The target is coenzyme PQQ synthesis protein D (PqqD) from Lachnospiraceae.

Target sequence: MLVKRIRLKPGYVLLEMGGEFNIFSEADKMNGSLVCMPSINELGIALWALMEKGVDCEGLIRYTMERNGIDEEEAELDVGEFLAKLIHAGIVDCDK

Starting antibody Fv, numbered sequentially along each chain: VH: EVQLVESGGGLVQPGGSLRLSCAASGYSISKYAMNWVRQAPGKGLEWVGMIGGSERTIRYNQKFKDRFTISVDKSKNTLYLQMNSLRAEDTAVYYCARLMRRRLILTLAYWGQGTLVTVSS VL: DIQMTQSPSSLSASVGDRVTITCRASKTIVFKIAWYQQKPGKAPKLLIYSADILQSGVPSRFSGSGSGTDFTLTISSLQPEDFATYYCQQGLEPPLTFGQGTKVEIK

Here is the predicted structure of the unmutated complex.
């Protein structure tokens, strides 16, 4: 596996507001600023919870395979796209 | 030995349609994501799209989404690209390529030799 | 979409020269870059993936480096068979995108 470890940075929380789930910076929340990225779908909500528990990339992939009834390579694509959003938002670090 | 062989290219008029084939051997296409990449004469590489081994996951370059369709026939171990409403700018060599089996990295490890599509009056 | 910008577009070099090609991504791709070699009339050939890992069968004179947005392909001592066009490609997310290519020509 080329991505050995993903790390959710501290200070980010998933909150439901207005019937949608969004990720917020706790610093922005305390300053009255909101939302570092758009709403998260049901898969993303589940993956976020797993990441908070320290589940690694392999675990996220297996979960997605079982949840969505898809093969490993397809699950890798879905997980990778979710992680890319978090990487670009500065919420997640990935080690090689 | 993994081999990918494209066919079905040729001369077609603007507005026409063409289906390209990519025959895979040495492995089962149901186990790897397959891609189409094109290259206009003298130009760089442009990704067209990909289809996952179970066929439930398909991704297109948005540029082509309404005109091109990627599919597989597992019984023939063959990847297809259906191209409709062809335009002169679709003139290119079309390659099929297999995604490397490495987690969370989209790298194209094996390539066919390509098939030329020419869209011209 | 993630844009990949290669530099230079072309270069002239002699056998034995050290050659450096750079690629910049418009957004971080962490280390998820691949490098390809393409000779006229042939399909691209994978050289390097994950920024610095050599594909099997690729000579050790090829090396890659970088992370985040800035990446480099290096050929430590150019050989006659290395005159070709080189492409970088980001593999973080679809759509997969390539640099415009760098043509390495004999001086």
């Amino acid at each position: 596996m080329l991505v050995k470890r993903i790390r959710l940075k501290p200070g980010y929380v998933l909150l439901e507001m207005g019937g949608e789930f969004n990720i917020f910076s706790e610093a922005d929340k305390m300053n009255g600023s909101l939302v570092c990225m758009p709403s998260i779908n049901e898969l993303g909500i589940a993956l976020w919870a797993l990441m908070e528990k320290g589940v690694d990339c392999e675990g996220l992939i297996r979960y997605t395979m079982e949840r969505n009834g898809i093969d490993e390579e397809e699950a890798e694509l879905d997980v990778g796209e979710f992680l890319a959003k978090l990487i670009h938002a500065g919420i997640v670090d990935c080690d090689k | 030995e993994v081999q990918l062989v494209e066919s079905g290219g040729g001369l077609v008029q603007p507005g026409g349609s063409l289906r390209l084939s990519c025959a895979a051997s040495g492995y089962s296409i149901s186990k790897y994501a397959m891609n189409w990449v094109r290259q206009a004469p003298g130009k760089g590489l442009e990704w067209v799209g990909m289809i996952g081994g179970s066929e439930r996951t398909i991704r297109y370059n948005q540029k082509f989404k309404d005109r091109f369709t990627i599919s597989v026939d597992k019984s023939k171990n063959t990847l297809y690209l259906q191209m409709n409403s062809l335009r002169a700018e679709d003139t290119a060599v079309y390659y099929c390529a297999r995604l490397m089996r490495r987690r969370l990295i989209l790298t194209l490890a094996y390539w066919g030799q390509g098939t030329l599509v020419t869209v011209s009056s | 979409d993630i844009q990949m910008t290669q530099s230079p577009s072309s270069l002239s070099a002699s056998v034995g020269d050290r050659v450096t090609i750079t690629c910049r991504a418009s957004k971080t791709i962490v280390f998820k870059i691949a490098w390809y070699q393409q000779k006229p009339g042939k399909a691209p050939k994978l050289l390097i993936y994950s920024a610095d890992i050599l594909q099997s069968g690729v000579p050790s004179r090829f090396s890659g480096s970088g992370s985040g947005t800035d990446f480099t392909l290096t050929i430590s001592s150019l050989q006659p068979e290395d005159f070709a066009t080189y492409y970088c490609q980001q593999g973080l997310e679809p759509p997969l995108t390539f640099g415009q290519g760098t043509k390495v020509e004999i001086k």

All structures and outcomes here are computed rather than measured, with each effect drawn from comparing predicted interfaces.

## Trial 1: light 32 and 94

The light chain takes two replacements, K to F at position 32 in CDR-L1 and P to A at position 94 in CDR-L3. Light K32 only grazes target V3, while light P94 rests against target L77 and E81.

Predicted engagement of the target intensifies greatly, and this variant becomes the current lead. Light F32 settles against target V3, light A94 makes no lasting contact, and heavy R102 gains a backbone hydrogen bond to target L2. A ring plausibly suits the nonpolar valine better than a charged lysine does, although neither replacement can be credited alone.

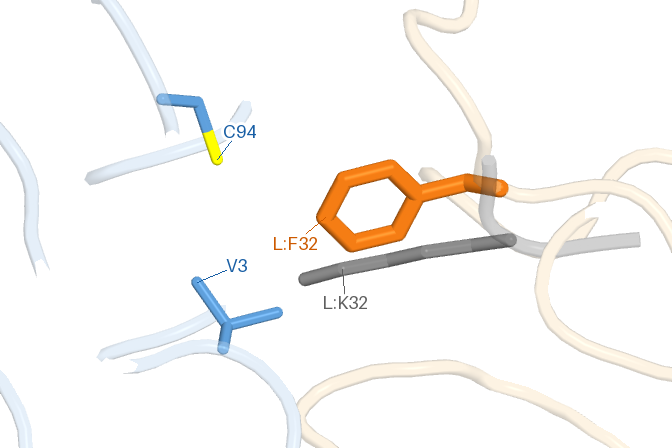
Light K to F at position 32 beside target V3 and C94, with the old side chain gray, the new one orange and target residues blue. Each close-up shows one of several predicted models, with close polar atoms joined by dashes; the discussion ignores those that don't recur across predictions.

## Trial 2: light 50 and 52

In CDR-L2, the replacements are S to L at position 50 and D to V at position 52. Both old residues hold target K96, light S50 through a backbone hydrogen bond and light D52 through a salt bridge.

This pair is predicted to bind far more loosely than the current lead and is set aside. The model finds no convincing placement for it. Removing the lysine's charged partner is a plausible cause, but the two effects cannot be separated.

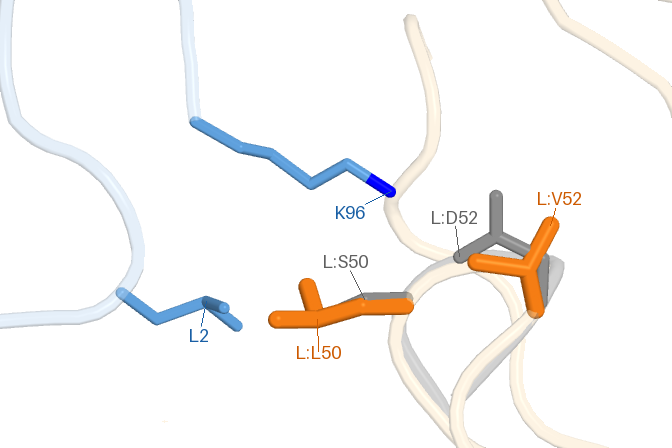
Light S to L at position 50 and D to V at position 52, overlaid on the earlier pose near target L2 and K96.

## Trial 3: heavy 33

The replacement is A to P at position 33 in CDR-H1, where the alanine makes a backbone hydrogen bond to target E73.

Introducing proline is expected to lower binding, so the current lead stays. Heavy P33 lies against target E73 and L77, but the hydrogen bond is gone. Proline has no backbone NH to donate, and the added packing apparently does not compensate.

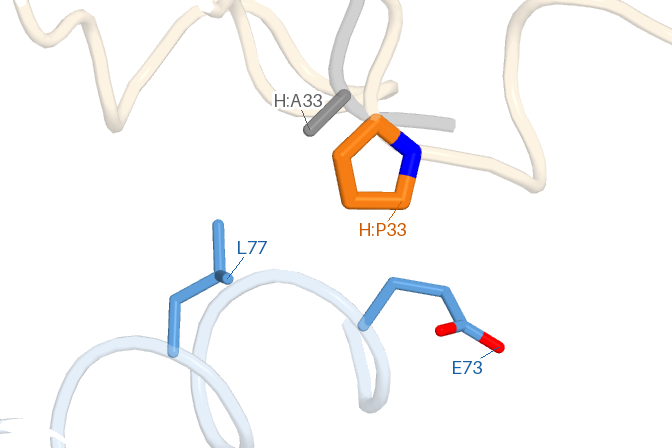
Heavy A to P at position 33, with target E73 and L77.

## Trial 4: heavy 103 and light 92

This trial pairs R to G at position 103 in CDR-H3 with L to Y at position 92 in CDR-L3. Heavy R103 touches target L2 and makes a backbone hydrogen bond to target E76. Light L92 sits against target A84, I87 and H88.

Modelled engagement wanes sharply, and neither replacement is kept. No reliable complex emerges. Glycine may make the heavy loop too flexible, tyrosine may fit poorly against the target helix, or both.

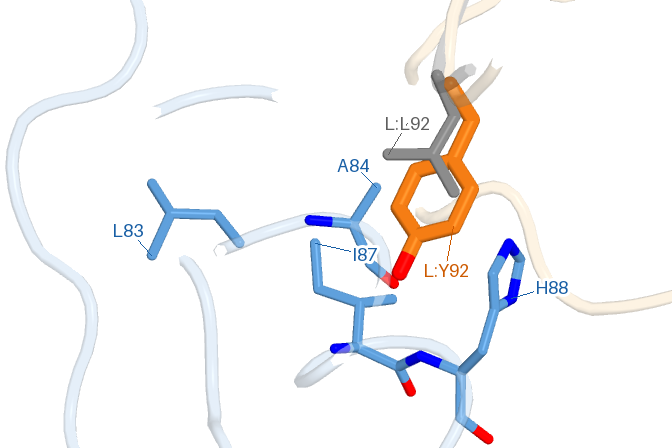
Light L to Y at position 92, overlaid on the earlier pose near target L83, A84, I87 and H88.

## Trial 5: heavy 32

Next comes Y to M at position 32 in CDR-H1. The tyrosine only brushes target E73.

Methionine is predicted to bind more loosely than the current lead and is dropped. Its own contact is just as faint, but heavy R102 loses its salt bridge to target E72 and its backbone hydrogen bonds to target L2 and E76. The tyrosine may help position CDR-H3, an indirect role that direct contacts would not reveal.

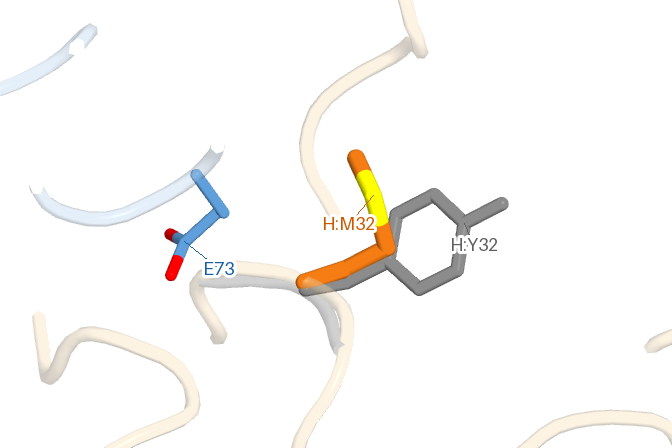
Heavy Y to M at position 32, with target E73.

## Trial 6: heavy 31 and 101

The heavy chain takes K to S at position 31 in CDR-H1 and R to N at position 101 in CDR-H3. Heavy K31 skims target E73, while heavy R101 leans on it and forms a salt bridge with target E72.

Introducing both is expected to lower binding greatly, and the current lead stands. Heavy S31 remains marginal, heavy N101 has no persistent contact, and heavy R102 loses its backbone bonds to the target. Both replacements remove positive charge beside an acidic helix, which probably matters, though their shares are unknown.

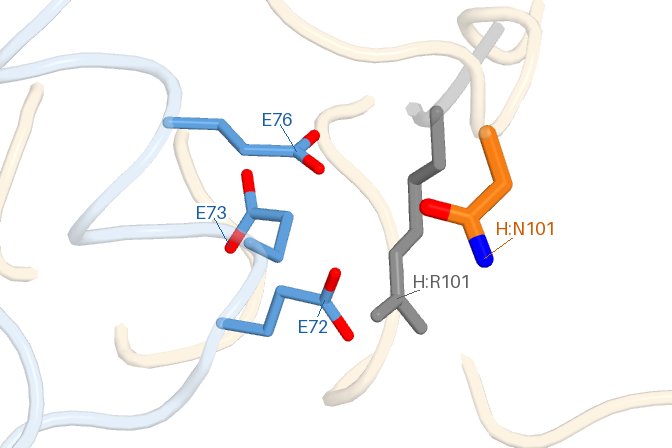
Heavy R to N at position 101, with target E72, E73 and E76.

## Trial 7: light 55

The replacement is Q to E at position 55 in CDR-L2. The glutamine has no regular contact with the target.

Predicted engagement wanes, and the glutamine stays. Light E55 does not reach the target either, although heavy R102 loses its backbone bond to target L2. Extra negative charge might be unwelcome opposite an acidic target, but the contacts offer no direct explanation.

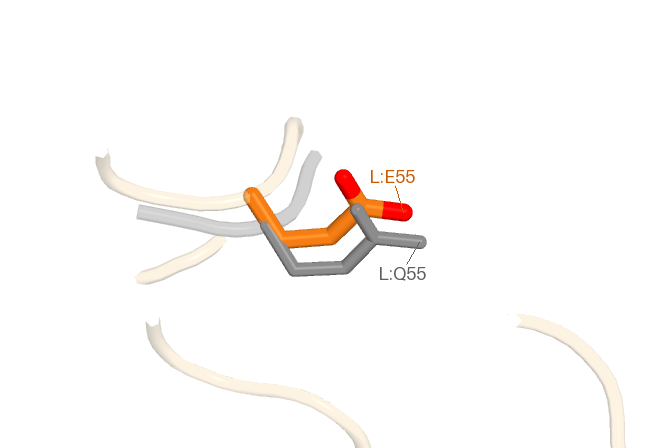
Light Q to E at position 55, with no target residue near enough to draw.

## Trial 8: heavy 53

This trial makes G to Y at position 53 in CDR-H2, where the glycine forms a backbone hydrogen bond to target E73.

The variant is predicted to be far looser than the current lead and is not kept. Heavy Y53 retains the bond and adds packing against target E73. However, heavy A33 loses its bond to that glutamate, heavy S54 its bond to target E74, and heavy R56 its contact with target I70. A bulky side chain probably displaces the neighboring loops.

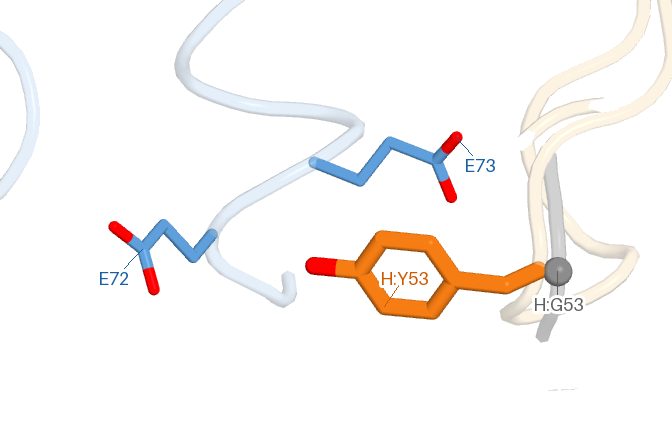
Heavy G to Y at position 53 near target E72 and E73, with the old binder overlaid on the new pose.

## Trial 9: light 31

In CDR-L1, the replacement is F to D at position 31. The phenylalanine lies against target V3, C94, D95 and K96, where the two ends of the target chain meet.

Introducing aspartate is expected to lower binding, so it is discarded. Light D31 only grazes target K96, and heavy R102 loses bonds to target L2, E72 and E76. A short, charged side chain seems unable to cover the surface that the ring does.

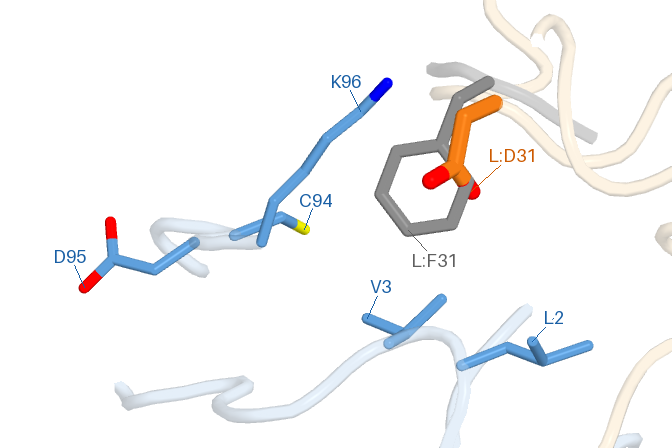
Light F to D at position 31, with target L2, V3, C94, D95 and K96.

## Trial 10: heavy 32 and light 92

Here Y to T at position 32 of the heavy chain accompanies L to K at position 92 of the light chain. Heavy Y32 brushes target E73, and light L92 contacts target A84, I87 and H88.

Computed engagement wanes steeply, leaving the current lead in place. The model cannot place this variant with any assurance. Trial 5 suggests that losing the tyrosine is costly, and lysine also brings charge to a largely nonpolar patch, so either could contribute.

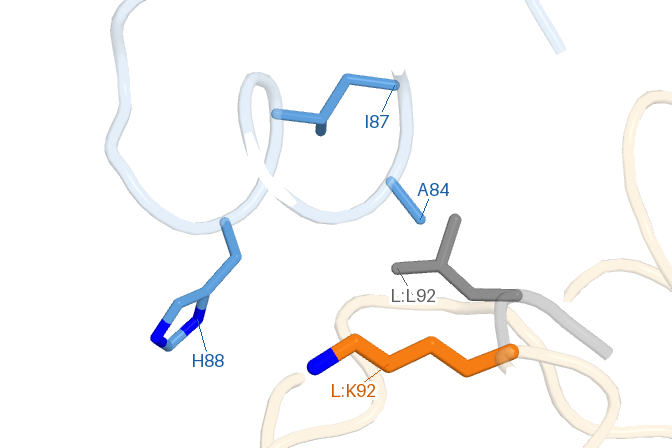
Light L to K at position 92, with target A84, I87 and H88.

## Trial 11: heavy 103

The replacement is R to T at position 103 in CDR-H3. The arginine touches target L2 and makes a backbone hydrogen bond to target E76.

Threonine is predicted to bind far more tightly, and this variant becomes the current lead. Heavy T103 keeps both interactions and adds a backbone-to-backbone hydrogen bond with target V3. Nearby, heavy R102 now touches target M1, and heavy I105 touches target V3. Threonine is compact and β-branched, favoring an extended backbone, so it may help the loop pair with the target's N-terminus. The glycine of trial 4 would offer no such bias.

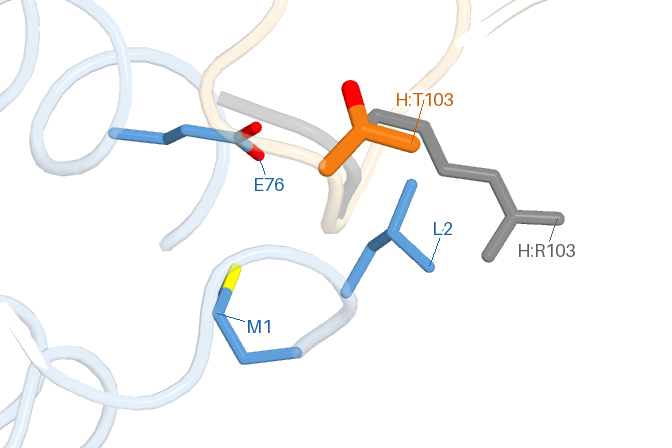
Heavy R to T at position 103, with target M1, L2 and E76.

## Trial 12: light 92

This trial makes L to F at position 92 in CDR-L3. In the current lead, the leucine rests on target A84 and I87.

Introducing phenylalanine is expected to lower binding, and the leucine stays. Light F92 also reaches target H88, but light I2 loses that histidine, light V30 loses target I87, and the backbone bond from heavy T103 to target V3 disappears. The larger ring may shift the binder out of its fit, which would also be consistent with the tyrosine in trial 4.

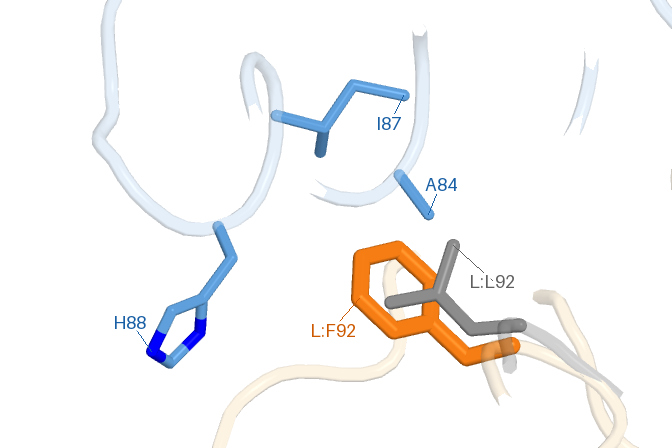
Light L to F at position 92, with target A84, I87 and H88.

## Trial 13: light 31

The replacement is F to Y at position 31 in CDR-L1, where the phenylalanine now covers target V3, C94 and K96.

Predicted engagement persists essentially unchanged, so the current lead is retained. Light Y31 covers the same residues. Together with trial 9, this suggests that the ring does the work and that a hydroxyl is tolerated without adding much.

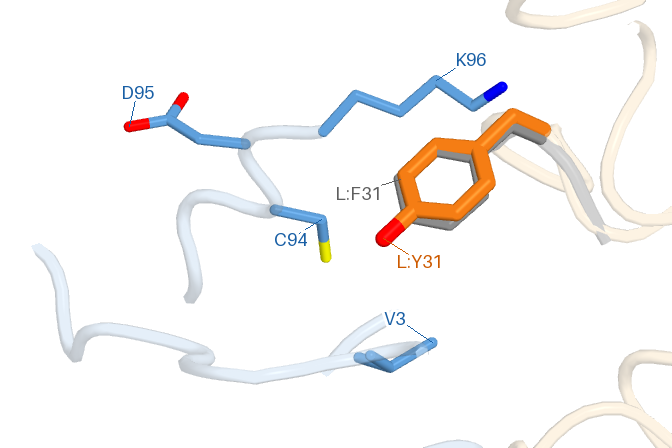
Light F to Y at position 31, with target V3, C94, D95 and K96.

## Trial 14: light 50 and 53

CDR-L2 takes S to R at position 50 and I to V at position 53. Light S50 makes a backbone hydrogen bond to target K96, and light I53 touches target L2.

In the prediction, the pair is about indistinguishable from the current lead and is not adopted. Light V53 falls out of contact, while light R50 lies against target L2 and K96, bringing like charges together. Its new packing may offset the repulsion and the lost contacts. The serine is evidently replaceable here, which points tentatively to light D52 as the larger loss in trial 2.

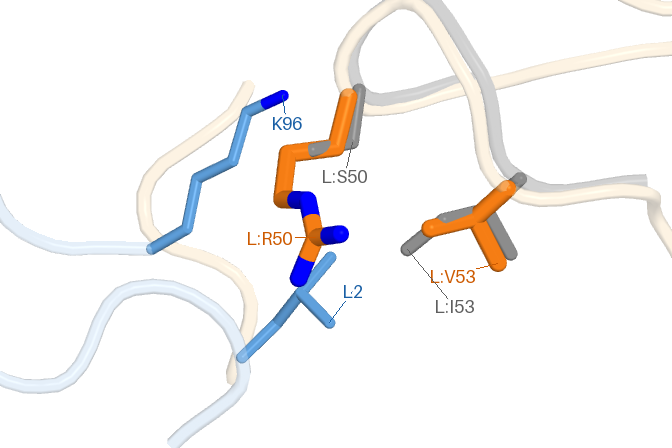
Light S to R at position 50 and I to V at position 53, with target L2 and K96.

## Trial 15: heavy 52 and 102

The replacements are G to I at position 52 in CDR-H2 and R to Y at position 102 in CDR-H3. Heavy G52 skims target E73, E74 and L77. Heavy R102 touches target M1, forms salt bridges with target E58 and E72, and makes backbone bonds to target L2 and E76.

Introducing both is expected to lower binding, and neither is kept. Heavy Y102 preserves the backbone bonds but not the salt bridges. Heavy I52 presses on target E74, while heavy A33 and S54 lose hydrogen bonds to the same helix. Lost charge pairing and crowding are both plausible causes.

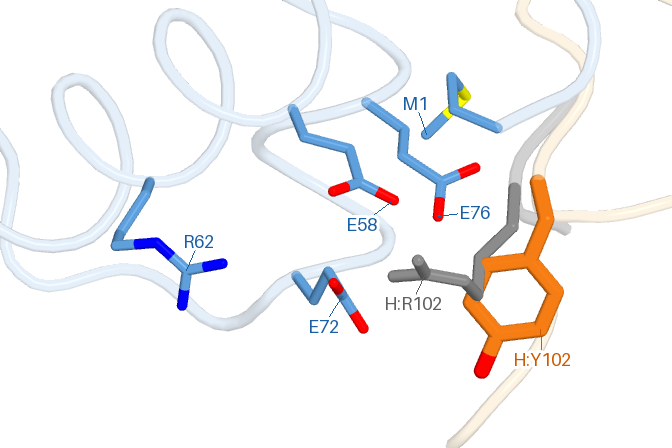
Heavy R to Y at position 102, with target M1, E58, R62, E72 and E76.

## Trial 16: heavy 56 and light 28

This trial pairs R to G at position 56 in CDR-H2 with T to S at position 28 in CDR-L1. Heavy R56 lies along target I70 and E74, with a backbone bond to the latter and a salt bridge to target D78. Light T28 only grazes target I87 and H88.

Modelled engagement wanes drastically, and the current lead stands. No dependable binding arrangement appears. Losing the well-connected arginine is the likelier cause, although it is not tested alone.

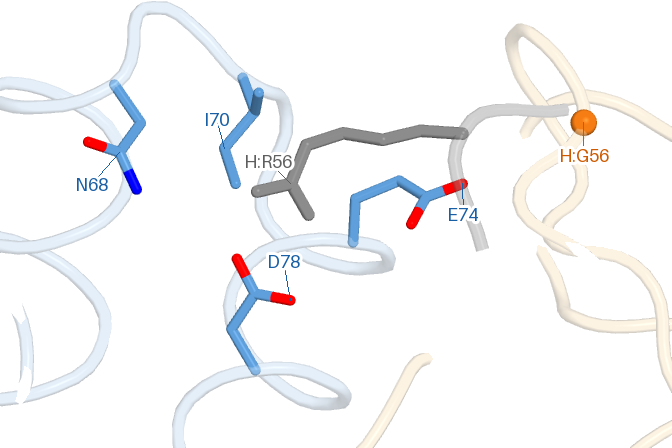
Heavy R to G at position 56, overlaid on the earlier pose near target N68, I70, E74 and D78.

## Trial 17: heavy 53 and light 31

The replacements are G to R at position 53 of the heavy chain and F to L at position 31 of the light chain. Heavy G53 makes a backbone bond to target E73, and light F31 covers target V3, C94 and K96.

This pair is predicted to be far looser than the current lead and is set aside. The model reaches no trustworthy complex. Added bulk at heavy 53 and loss of the ring at light 31 echo trials 8 and 9, so both may contribute.

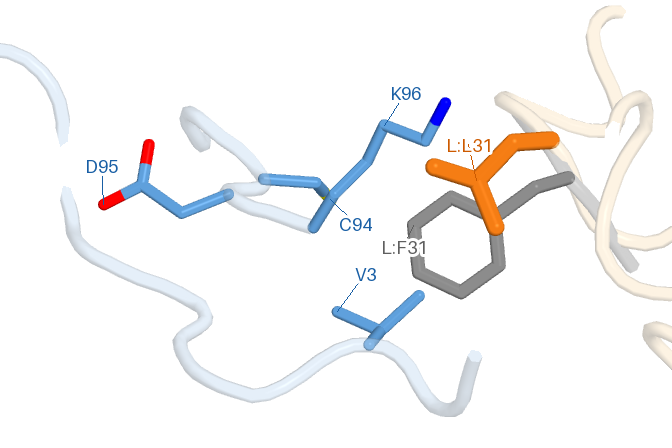
Light F to L at position 31, with target V3, C94, D95 and K96.

## What the predictions favor

The best design overall comes from trial 11. It carries light K to F at position 32, light P to A at position 94 and heavy R to T at position 103. Its interface is modelled with confidence, and its predicted binding is far stronger than that of the starting design.

Final sequence: VH: EVQLVESGGGLVQPGGSLRLSCAASGYSISKYAMNWVRQAPGKGLEWVGMIGGSERTIRYNQKFKDRFTISVDKSKNTLYLQMNSLRAEDTAVYYCARLMRRTLILTLAYWGQGTLVTVSS VL: DIQMTQSPSSLSASVGDRVTITCRASKTIVFFIAWYQQKPGKAPKLLIYSADILQSGVPSRFSGSGSGTDFTLTISSLQPEDFATYYCQQGLEAPLTFGQGTKVEIK

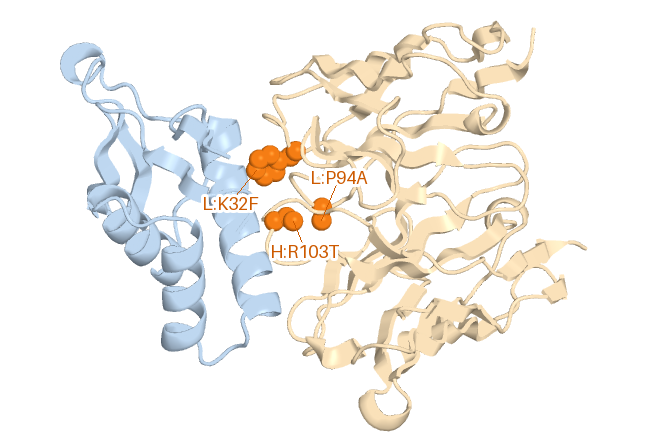
The final complex, with the target pale blue, the binder pale orange and side chains that differ from the start as orange spheres.

Along the target's acidic face, the predictions favor arginines at heavy 56, 59, 101 and 102, which pair with target D78, E81, E72 and E58, though none is replaced alone. Close to target E73 and E74, they favor room for backbone hydrogen bonds, with alanine at heavy 33 and glycine at heavy 53 and probably 52. Heavy S54 and T57 supply further hydrogen bonds to this helix.

At the target's N-terminus, they favor threonine at heavy 103, whose backbone pairs with target V3. Beside it, heavy L104 fills a largely nonpolar site that includes target C57, I61 and V79. The light chain does best with an aromatic ring at 31, probably another at 32, leucine at 92 against target A84 and I87, and probably aspartate at 52 facing target K96.

The predictions argue against proline at heavy 33, bulk at heavy 53, a ring at light 92, acids at light 31 or 55, and stripping positive charge from residues that pair with the acidic helix. They also favor keeping heavy Y32, despite its faint contact. Throughout, extra contact at one residue tends not to pay when its neighbors lose their backbone bonds to the target.